A nanobody against the Cyn operon transcriptional activator

The surface this nanobody covers on the Cyn operon transcriptional activator, a protein from Pseudomonadota, is made of helices and a short stretch of loop. It mixes hydrophobic side chains with charged ones and exposed backbone. Every structure here is computed, and every outcome comes from comparing predicted interfaces, so nothing has been measured.

The target sequence, which may be one domain of the protein: MERLKRMSVFAKVVELGSFTAAARQLQMSVSSISQTVAKLEDDLQVKLLNRSTRSLGLTEAGKIYYQGCRRMLYEAPGGA

The starting nanobody: EVQLVESGGGLVQAGGSLRLSCVASGIIIERNVMAWYRQPPGNERDWVATIVGSRLLYADSVKGRFTVSRDNAKNTLYLQMNSLEPEDTATYYCWDTLNNIWGQGTLVTVSS

Predicted structure:
Amino acid sequence: MERLKRMSVFAKVVELGSFTAAARQLQMSVSSISQTVAKLEDDLQVKLLNRSTRSLGLTEAGKIYYQGCRRMLYEAPGGA
Amino acid sequence: EVQLVESGGGLVQAGGSLRLSCVASGIIIERNVMAWYRQPPGNERDWVATIVGSRLLYADSVKGRFTVSRDNAKNTLYLQMNSLEPEDTATYYCWDTLNNIWGQGTLVTVSS
Repeated sequence: MERLKRMSVFAKVVELGSFTAAARQLQMSVSSISQTVAKLEDDLQVKLLNRSTRSLGLTEAGKIYYQGCRRMLYEAPGGA
Repeated sequence: EVQLVESGGGLVQAGGSLRLSCVASGIIIERNVMAWYRQPPGNERDWVATIVGSRLLYADSVKGRFTVSRDNAKNTLYLQMNSLEPEDTATYYCWDTLNNIWGQGTLVTVSS
């Protein structure tokens, strides 16, 4: 999976606040979404998300990486 | 374009210290997830450290001996290496994880 595609999957999970909602919108399985995010975290050697069965949260690293992803994906001059 | 330039490598005796620098242009390192990796001669690149926001993470092999920091005004990432061992001999690279850009590397040789 290309890096930009992994970044897009991560950004969608953050935007929707749910692995399940992201899976539905991207027409991927929940396991594929989870594996894509896990691969991204492994490449970075840092956790981006807190994966609780109760709720989904961003780590400090996740917030910074998400804002970077938005800038790259949308090319917005103030999109942070 | 994004450019990362490492410096500060050299020959040092075991037990010694070096400070590496990585000067960045085309990105703001404070707004990024940055990492140090090293490649020992004839081996694959190994993770050394990650810095993101206030978080500092280190490989077990360097924990307590190496310290990563950054100077946001100079857009520069640092790696302070203390108590160096011959096993630390490697080319050290900084990595812009967002853009997937690597520097050219700086060679550190630790002699016994």

Numbering is sequential along each chain and follows no antibody scheme. At the start, the nanobody's first binding loop, CDR1, meets the target's Tyr65 and Arg71. CDR2 reaches the target's Leu44, Val46, Glu60, Ala61 and Ile64, while CDR3 lies against its Arg3, Leu44, Tyr65, Gly68 and Met72. Each round makes one or more swaps in the baseline, meaning the best design so far, and is compared with it.

1. What does threonine in place of Arg55, in CDR2, do? The modelled interface improves. The arginine only grazes the target's Glu60, despite their opposite charges, whereas threonine hydrogen-bonds to it through both backbone and side chain. A short hydroxyl side chain seems better placed to meet this carboxylate than a long, flexible one. Thr55 is carried forward.

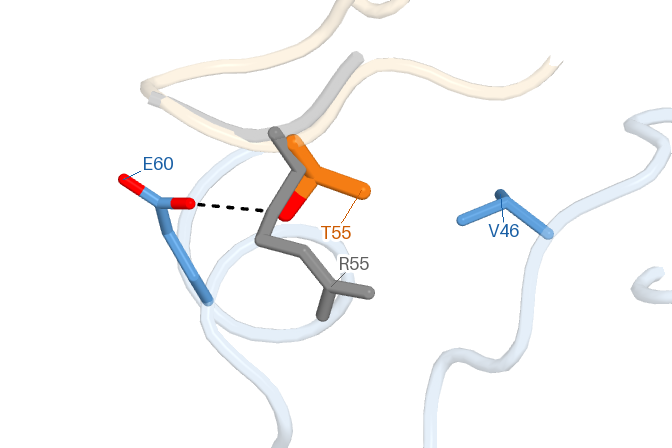
Threonine (orange) in place of Arg55 (gray), with the target's Val46 and Glu60 in blue. Dashes in these pictures mark polar contacts in a single prediction; only those that persist from model to model count as bonds in the text.

2. How does the design fare with serine in place of Leu57 in CDR2 and histidine in place of Asn99 in CDR3? It is predicted to bind better. Leucine rests against the target's Val46, and serine trades that contact for a hydrogen bond to the backbone of the target's Gln45. The histidine ring packs against the target's Met72, which asparagine hardly reaches. Either change could account for the gain, and both join the baseline.

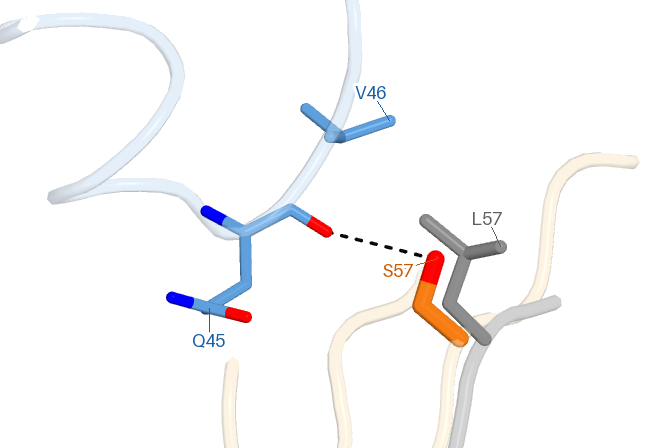
Serine in place of Leu57, shown with the target's Gln45 and Val46.

3. What follows from isoleucine in place of Val52 and lysine in place of Gly53, neighbors in CDR2? The design ranks far lower, and neither swap is kept. Isoleucine retains valine's contacts with the target's Ala61 and Ile64 and adds Val46, while lysine leans on Ile64, which glycine only brushes. However, the backbones of the binder's Ser54 and Thr55 lose their hydrogen bonds to the target's Glu60, and the binder's Leu98 leaves the target's Met72. The added bulk may displace the loop, though the blame cannot be divided between the swaps.

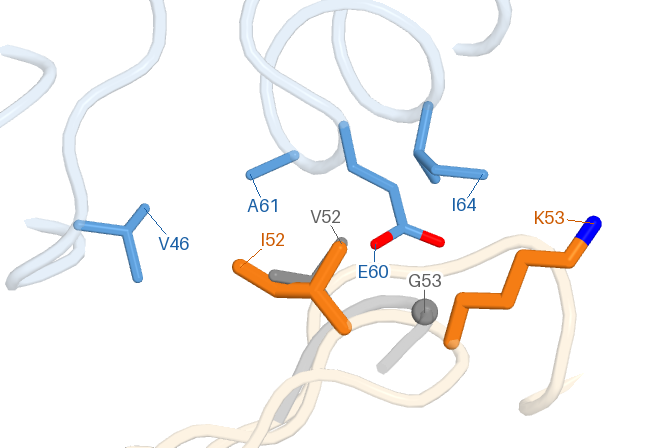
Isoleucine in place of Val52 and lysine in place of Gly53, with the target's Val46, Glu60, Ala61 and Ile64.

4. What about isoleucine in place of Arg31 in CDR1, together with tyrosine in place of Thr97 in CDR3? The ranking is essentially unchanged. Both positions keep their backbone hydrogen bonds, 31 to the target's Arg71 and 97 to its Arg3. Isoleucine also packs on Arg71, and tyrosine extends threonine's contact with the target's Leu44 to Leu40 and Tyr65. Elsewhere, the binder's Asn32 bonds to Arg71 and its Thr55 meets the target's Val46, but its Trp95 and Leu98 lose touch with Arg3 and Met72, respectively. Gains and losses may cancel, and the baseline stands.

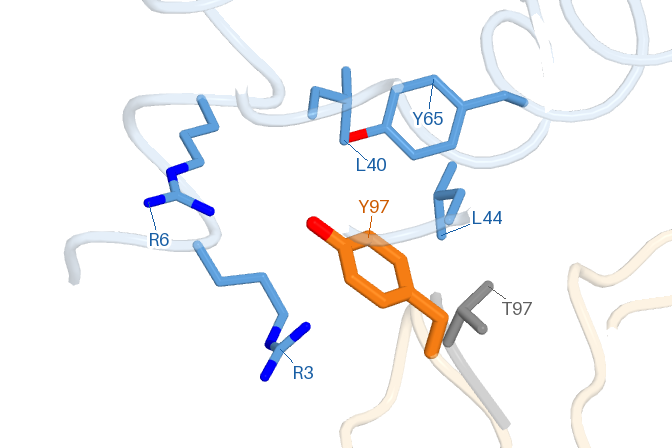
Tyrosine in place of Thr97, among the target's Arg3, Leu40, Leu44 and Tyr65.

5. Does asparagine in place of Arg31, in CDR1, make a difference? The design ranks about level with the baseline and is not adopted. The backbone hydrogen bond to the target's Arg71 disappears, and asparagine makes only glancing contact with that residue and Ile64. This suggests that position 31 contributes little, or that removing a positive charge near Arg71 offsets the lost bond.

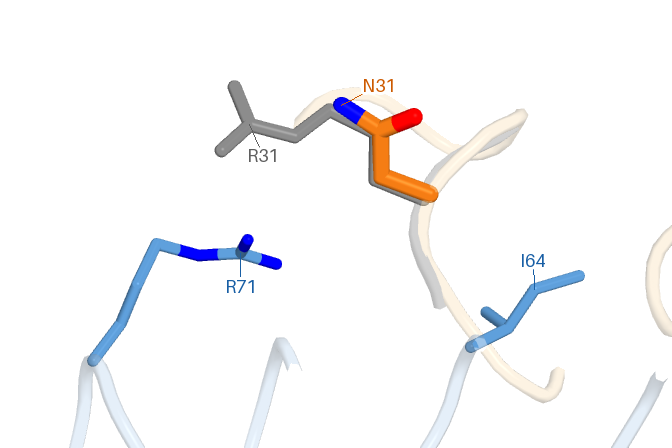
Asparagine in place of Arg31, beside the target's Ile64 and Arg71.

6. What happens with serine in place of Thr97, in CDR3? The modelled interface improves. Serine preserves the backbone hydrogen bond to the target's Arg3 but, lacking threonine's methyl group, no longer packs on the target's Leu44. The binder's Trp95 switches its contact from Arg3 to Leu44. The smaller residue may let the tryptophan settle against a hydrophobic partner that suits its ring. Ser97 enters the baseline.

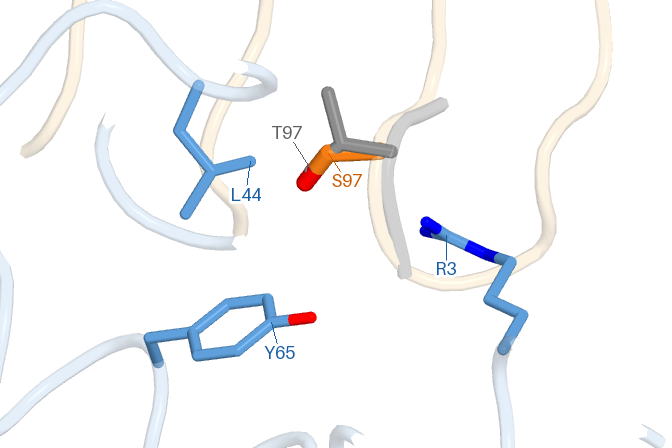
Serine in place of Thr97, with the target's Arg3, Leu44 and Tyr65.

7. How does arginine in place of Leu98, in CDR3, compare? It is predicted to bind worse, so leucine stays. Leucine lies across the target's Tyr65, Gly68 and Met72, with a backbone hydrogen bond to its Arg3. Arginine keeps Gly68 and Met72 and bonds to the backbone of the target's Ala80, but gives up Tyr65 and Arg3. It also brings a positive charge close to the target's Arg71. Repulsion and poorer coverage of a nonpolar patch are plausible causes.

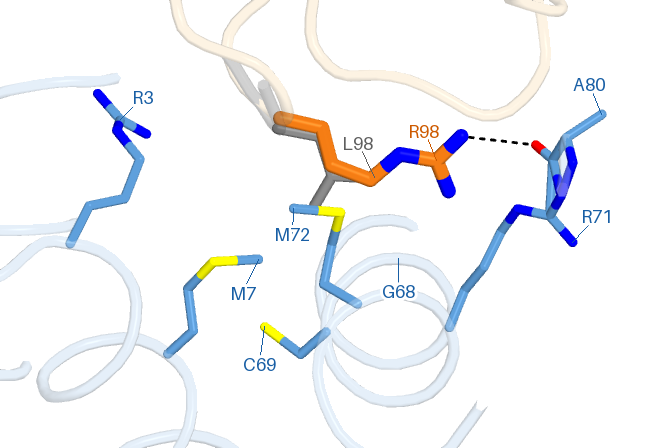
Arginine in place of Leu98, near the target's Gly68, Arg71, Met72 and Ala80.

8. What is the effect of glycine in place of Ser97, in CDR3? The modelled interface is about as good as before. Like serine, glycine makes a backbone hydrogen bond to the target's Arg3, an interaction that needs no side chain. The serine hydroxyl therefore appears dispensable. With nothing gained, the baseline keeps Ser97.

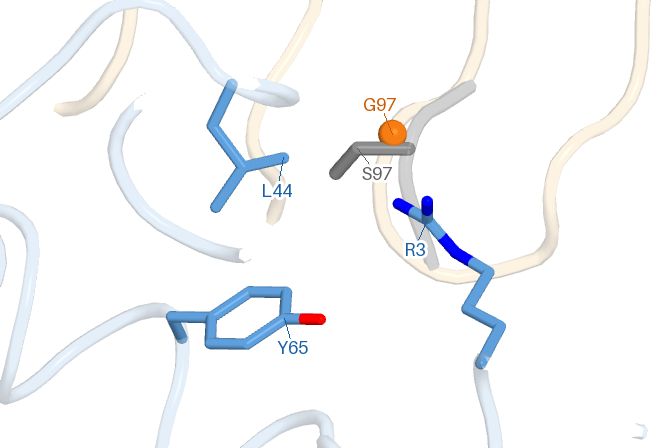
Glycine in place of Ser97, with the target's Arg3, Leu44 and Tyr65.

9. Where does tryptophan in place of Leu98, in CDR3, leave the design? It ranks lower and is set aside. Tryptophan still covers the target's Tyr65 and Gly68 but misses Met72, and the backbone hydrogen bonds from binder positions 97 and 98 to the target's Arg3 are gone. Being hydrophobic is apparently not enough here, since a broad, rigid ring may push the neighboring backbone out of position.

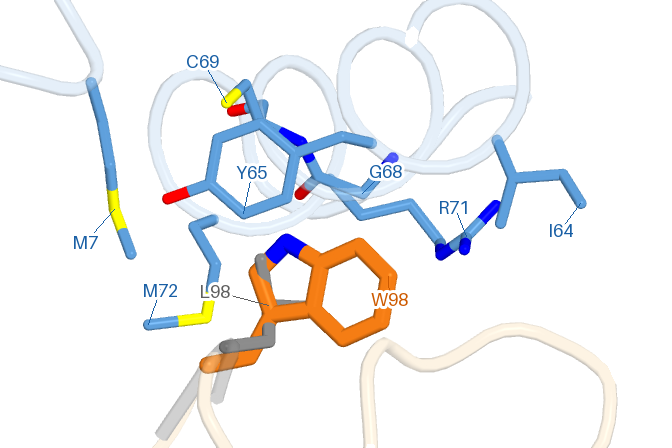
Tryptophan in place of Leu98, with the target's Tyr65, Gly68 and Met72.

10. What comes of arginine in place of Thr50, in CDR2? The modelled interface deteriorates sharply, and threonine is retained. Threonine hydrogen-bonds to the backbone of the target's Leu44 and packs on Val46. Arginine keeps Val46, but bonds to the backbone of the target's Gln45 instead and lies along that residue. The binder's Ser57 loses its own bond to Gln45, its Val33 leaves Leu44, and its Thr55 loses the backbone bond to the target's Glu60. The long side chain seems to crowd a closely fitted region.

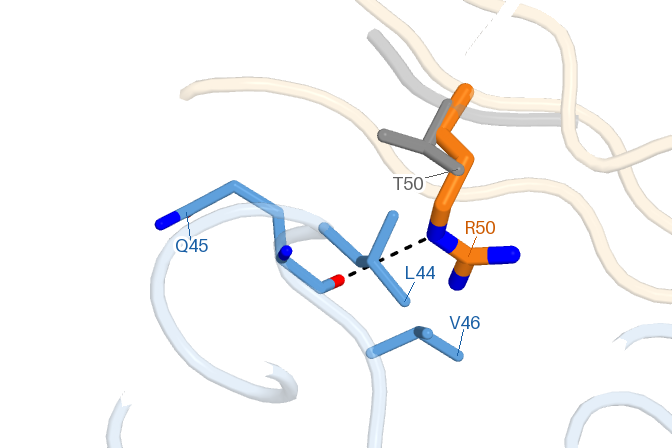
Arginine in place of Thr50, beside the target's Leu44, Gln45 and Val46.

11. How does leucine in place of Ser97, in CDR3, turn out? Predicted binding is worse, and the swap is dropped. Leucine packs on the target's Leu44 and Tyr65, but the backbone hydrogen bond to its Arg3 is lost. The binder's Trp95 comes off Leu44, and its Thr55 loses the backbone bond to the target's Glu60. Leucine may compete with the tryptophan for Leu44. Size alone is an incomplete explanation, because the tyrosine of round 4 keeps the Arg3 bond.

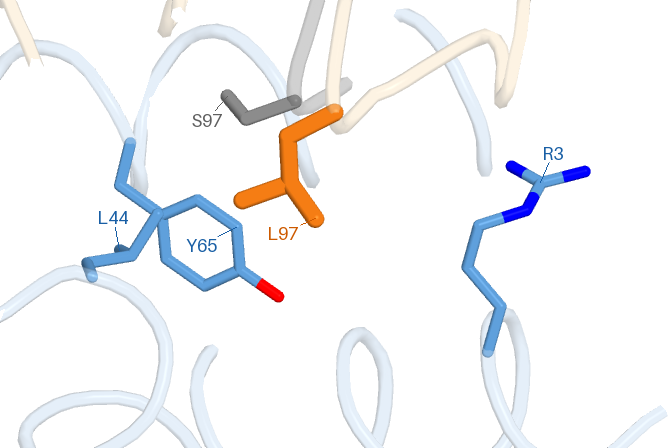
Leucine in place of Ser97, with the target's Arg3, Leu44 and Tyr65.

12. What do aspartate in place of Gly53 and alanine in place of Ser54 do to CDR2? The design ranks much lower, so both are discarded. Aspartate packs against the target's Ile64, a nonpolar partner for a charged group. Alanine has no hydroxyl and makes no lasting contact, where serine bonds to the target's Glu60 through backbone and side chain. The binder's Thr55 lets go of Glu60 too. Losing this network probably matters, although the two swaps cannot be judged separately.

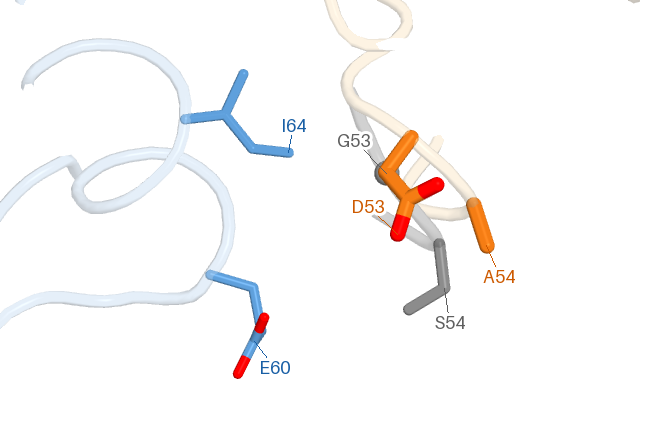
Aspartate in place of Gly53 and alanine in place of Ser54, with the target's Glu60 and Ile64.

13. Does methionine in place of Leu98, in CDR3, change the picture? Predicted binding stays about the same, and leucine remains in the baseline. Methionine holds on to the target's Tyr65 and Gly68 and reaches Met7, while giving up Met72 and the backbone bond to Arg3. Those last two contacts thus seem replaceable. A flexible, nonpolar side chain of about leucine's size may simply find another fit on this patch.

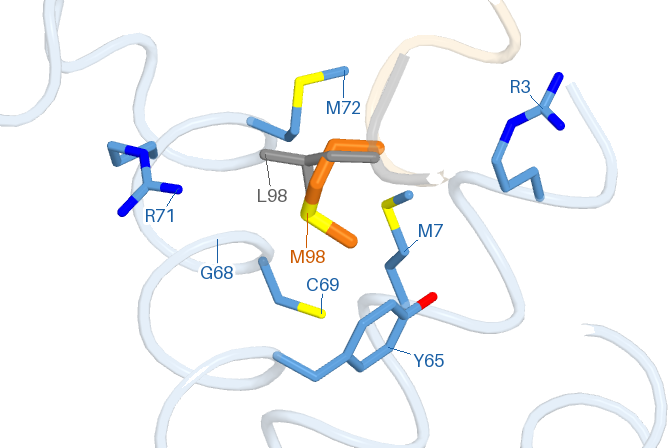
Methionine in place of Leu98, among the target's Arg3, Met7, Tyr65, Gly68 and Met72.

14. What does valine in place of Gly53, in CDR2, bring? The modelled interface deteriorates, so glycine stays. Valine packs against the target's Glu60 and Ile64, which glycine scarcely touches, and no contact is lost elsewhere. The contacts do not explain this result. One possibility is that the loop needs a backbone shape that glycine adopts more easily than other residues.

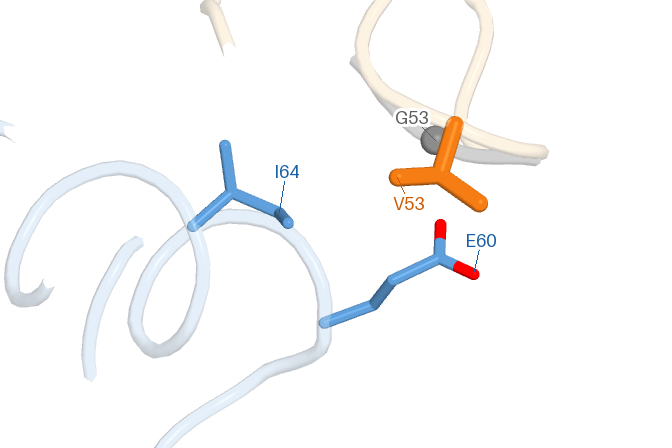
Valine in place of Gly53, with the target's Glu60 and Ile64.

15. How does CDR2 respond to tyrosine in place of Gly53 and glycine in place of Ser57? The design is predicted to bind far worse and is not kept. Tyrosine lies against the target's Glu60, while glycine at 57 forfeits serine's hydrogen bond to the backbone of the target's Gln45 and makes no stable contact. The binder's Thr50 also leaves the target's Val46, and its Asn100 leaves the target's Arg3. Either swap could be responsible, though the result fits a preference for glycine at 53.

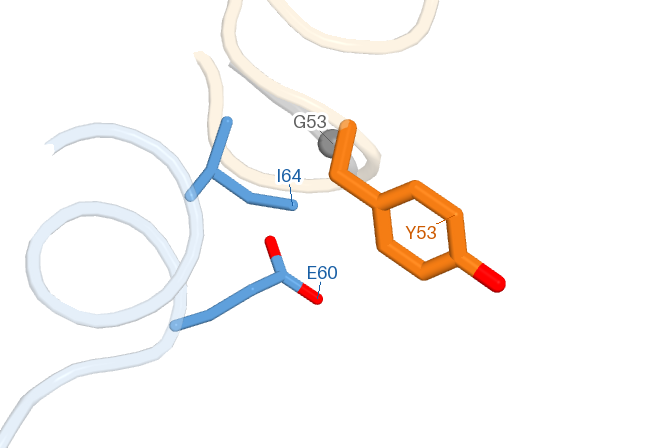
Tyrosine in place of Gly53, with the target's Glu60 and Ile64.

16. What results from arginine in place of Thr55 in CDR2 and isoleucine in place of Ser97 in CDR3? The ranking falls a long way, leaving the baseline as it is. Arginine undoes round 1, exchanging threonine's hydrogen bonds to the target's Glu60 for faint contact with Glu60 and Val46. Isoleucine, like leucine in round 11, packs on the target's Leu44, loses the backbone bond to Arg3 and takes the binder's Trp95 off Leu44. A new bond from the binder's His99 to the backbone of the target's Gly79 does not make up the difference. Both swaps plausibly contribute.

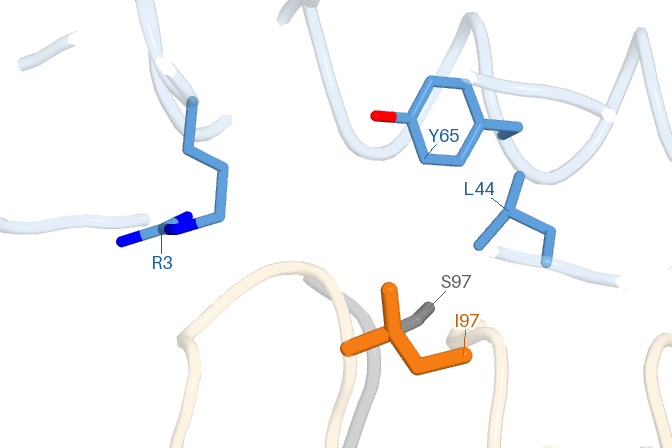
Isoleucine in place of Ser97, with the target's Arg3, Leu44 and Tyr65.

17. What does phenylalanine in place of Ser57, in CDR2, do? The modelled interface deteriorates markedly, and serine is kept. The ring packs on the target's Val46, as the original leucine does, but cannot supply serine's hydrogen bond to the backbone of the target's Gln45. The binder's Thr55 also loses its backbone bond to the target's Glu60. This position appears to gain more from a small polar group than from hydrophobic bulk.

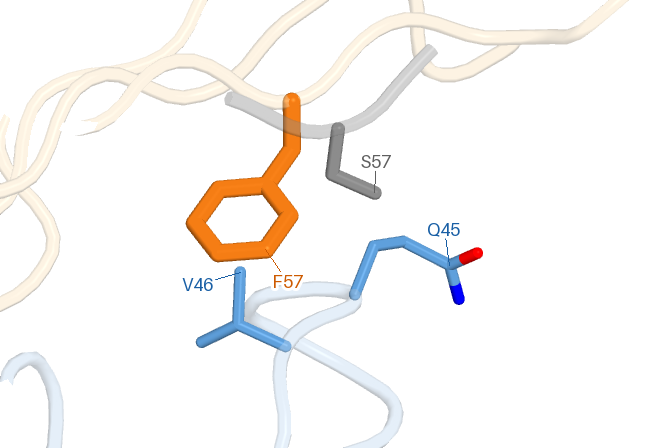
Phenylalanine in place of Ser57, beside the target's Gln45 and Val46.

The best design overall is the baseline set in round 6, carrying Thr55, Ser57, Ser97 and His99. It ranks far higher than the starting nanobody, and its interface is predicted with confidence.

Its sequence: EVQLVESGGGLVQAGGSLRLSCVASGIIIERNVMAWYRQPPGNERDWVATIVGSTLSYADSVKGRFTVSRDNAKNTLYLQMNSLEPEDTATYYCWDSLHNIWGQGTLVTVSS

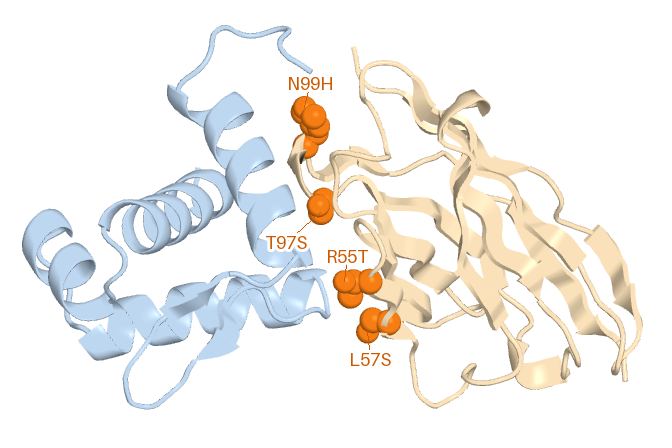
The whole final complex, with the target in pale blue, the binder in pale orange and the side chains that differ from the start as orange spheres.

What does this target want from a binder? In CDR2, the predictions favor short hydroxyl side chains: the binder's Ser54 and Thr55 hold the target's Glu60, and its Thr50 and Ser57 bond to the backbone of the target's Leu44 and Gln45. Glycine is preferred at 53, next to Val52, which covers the target's Val46, Ala61 and Ile64. The binder's Val33 and Trp47 add packing against the target's Leu44, Tyr65 and Gln45, though neither is varied here.

In CDR3, the predictions favor serine or glycine at 97, with its backbone bonded to the target's Arg3 and, in the serine design, Trp95 resting on the target's Leu44. Position 98 suits leucine or methionine over the target's Tyr65 and Gly68. The binder's His99 meets the target's Met72, although its benefit is never separated from that of Ser57. Position 31 in CDR1 appears tolerant.

The predictions disfavor arginine at 50, 55 or 98, tryptophan at 98, phenylalanine at 57, leucine and probably isoleucine at 97, and every replacement tried for Gly53. On this surface, extra packing is seldom expected to help when it comes at the cost of the hydrogen bonds around it.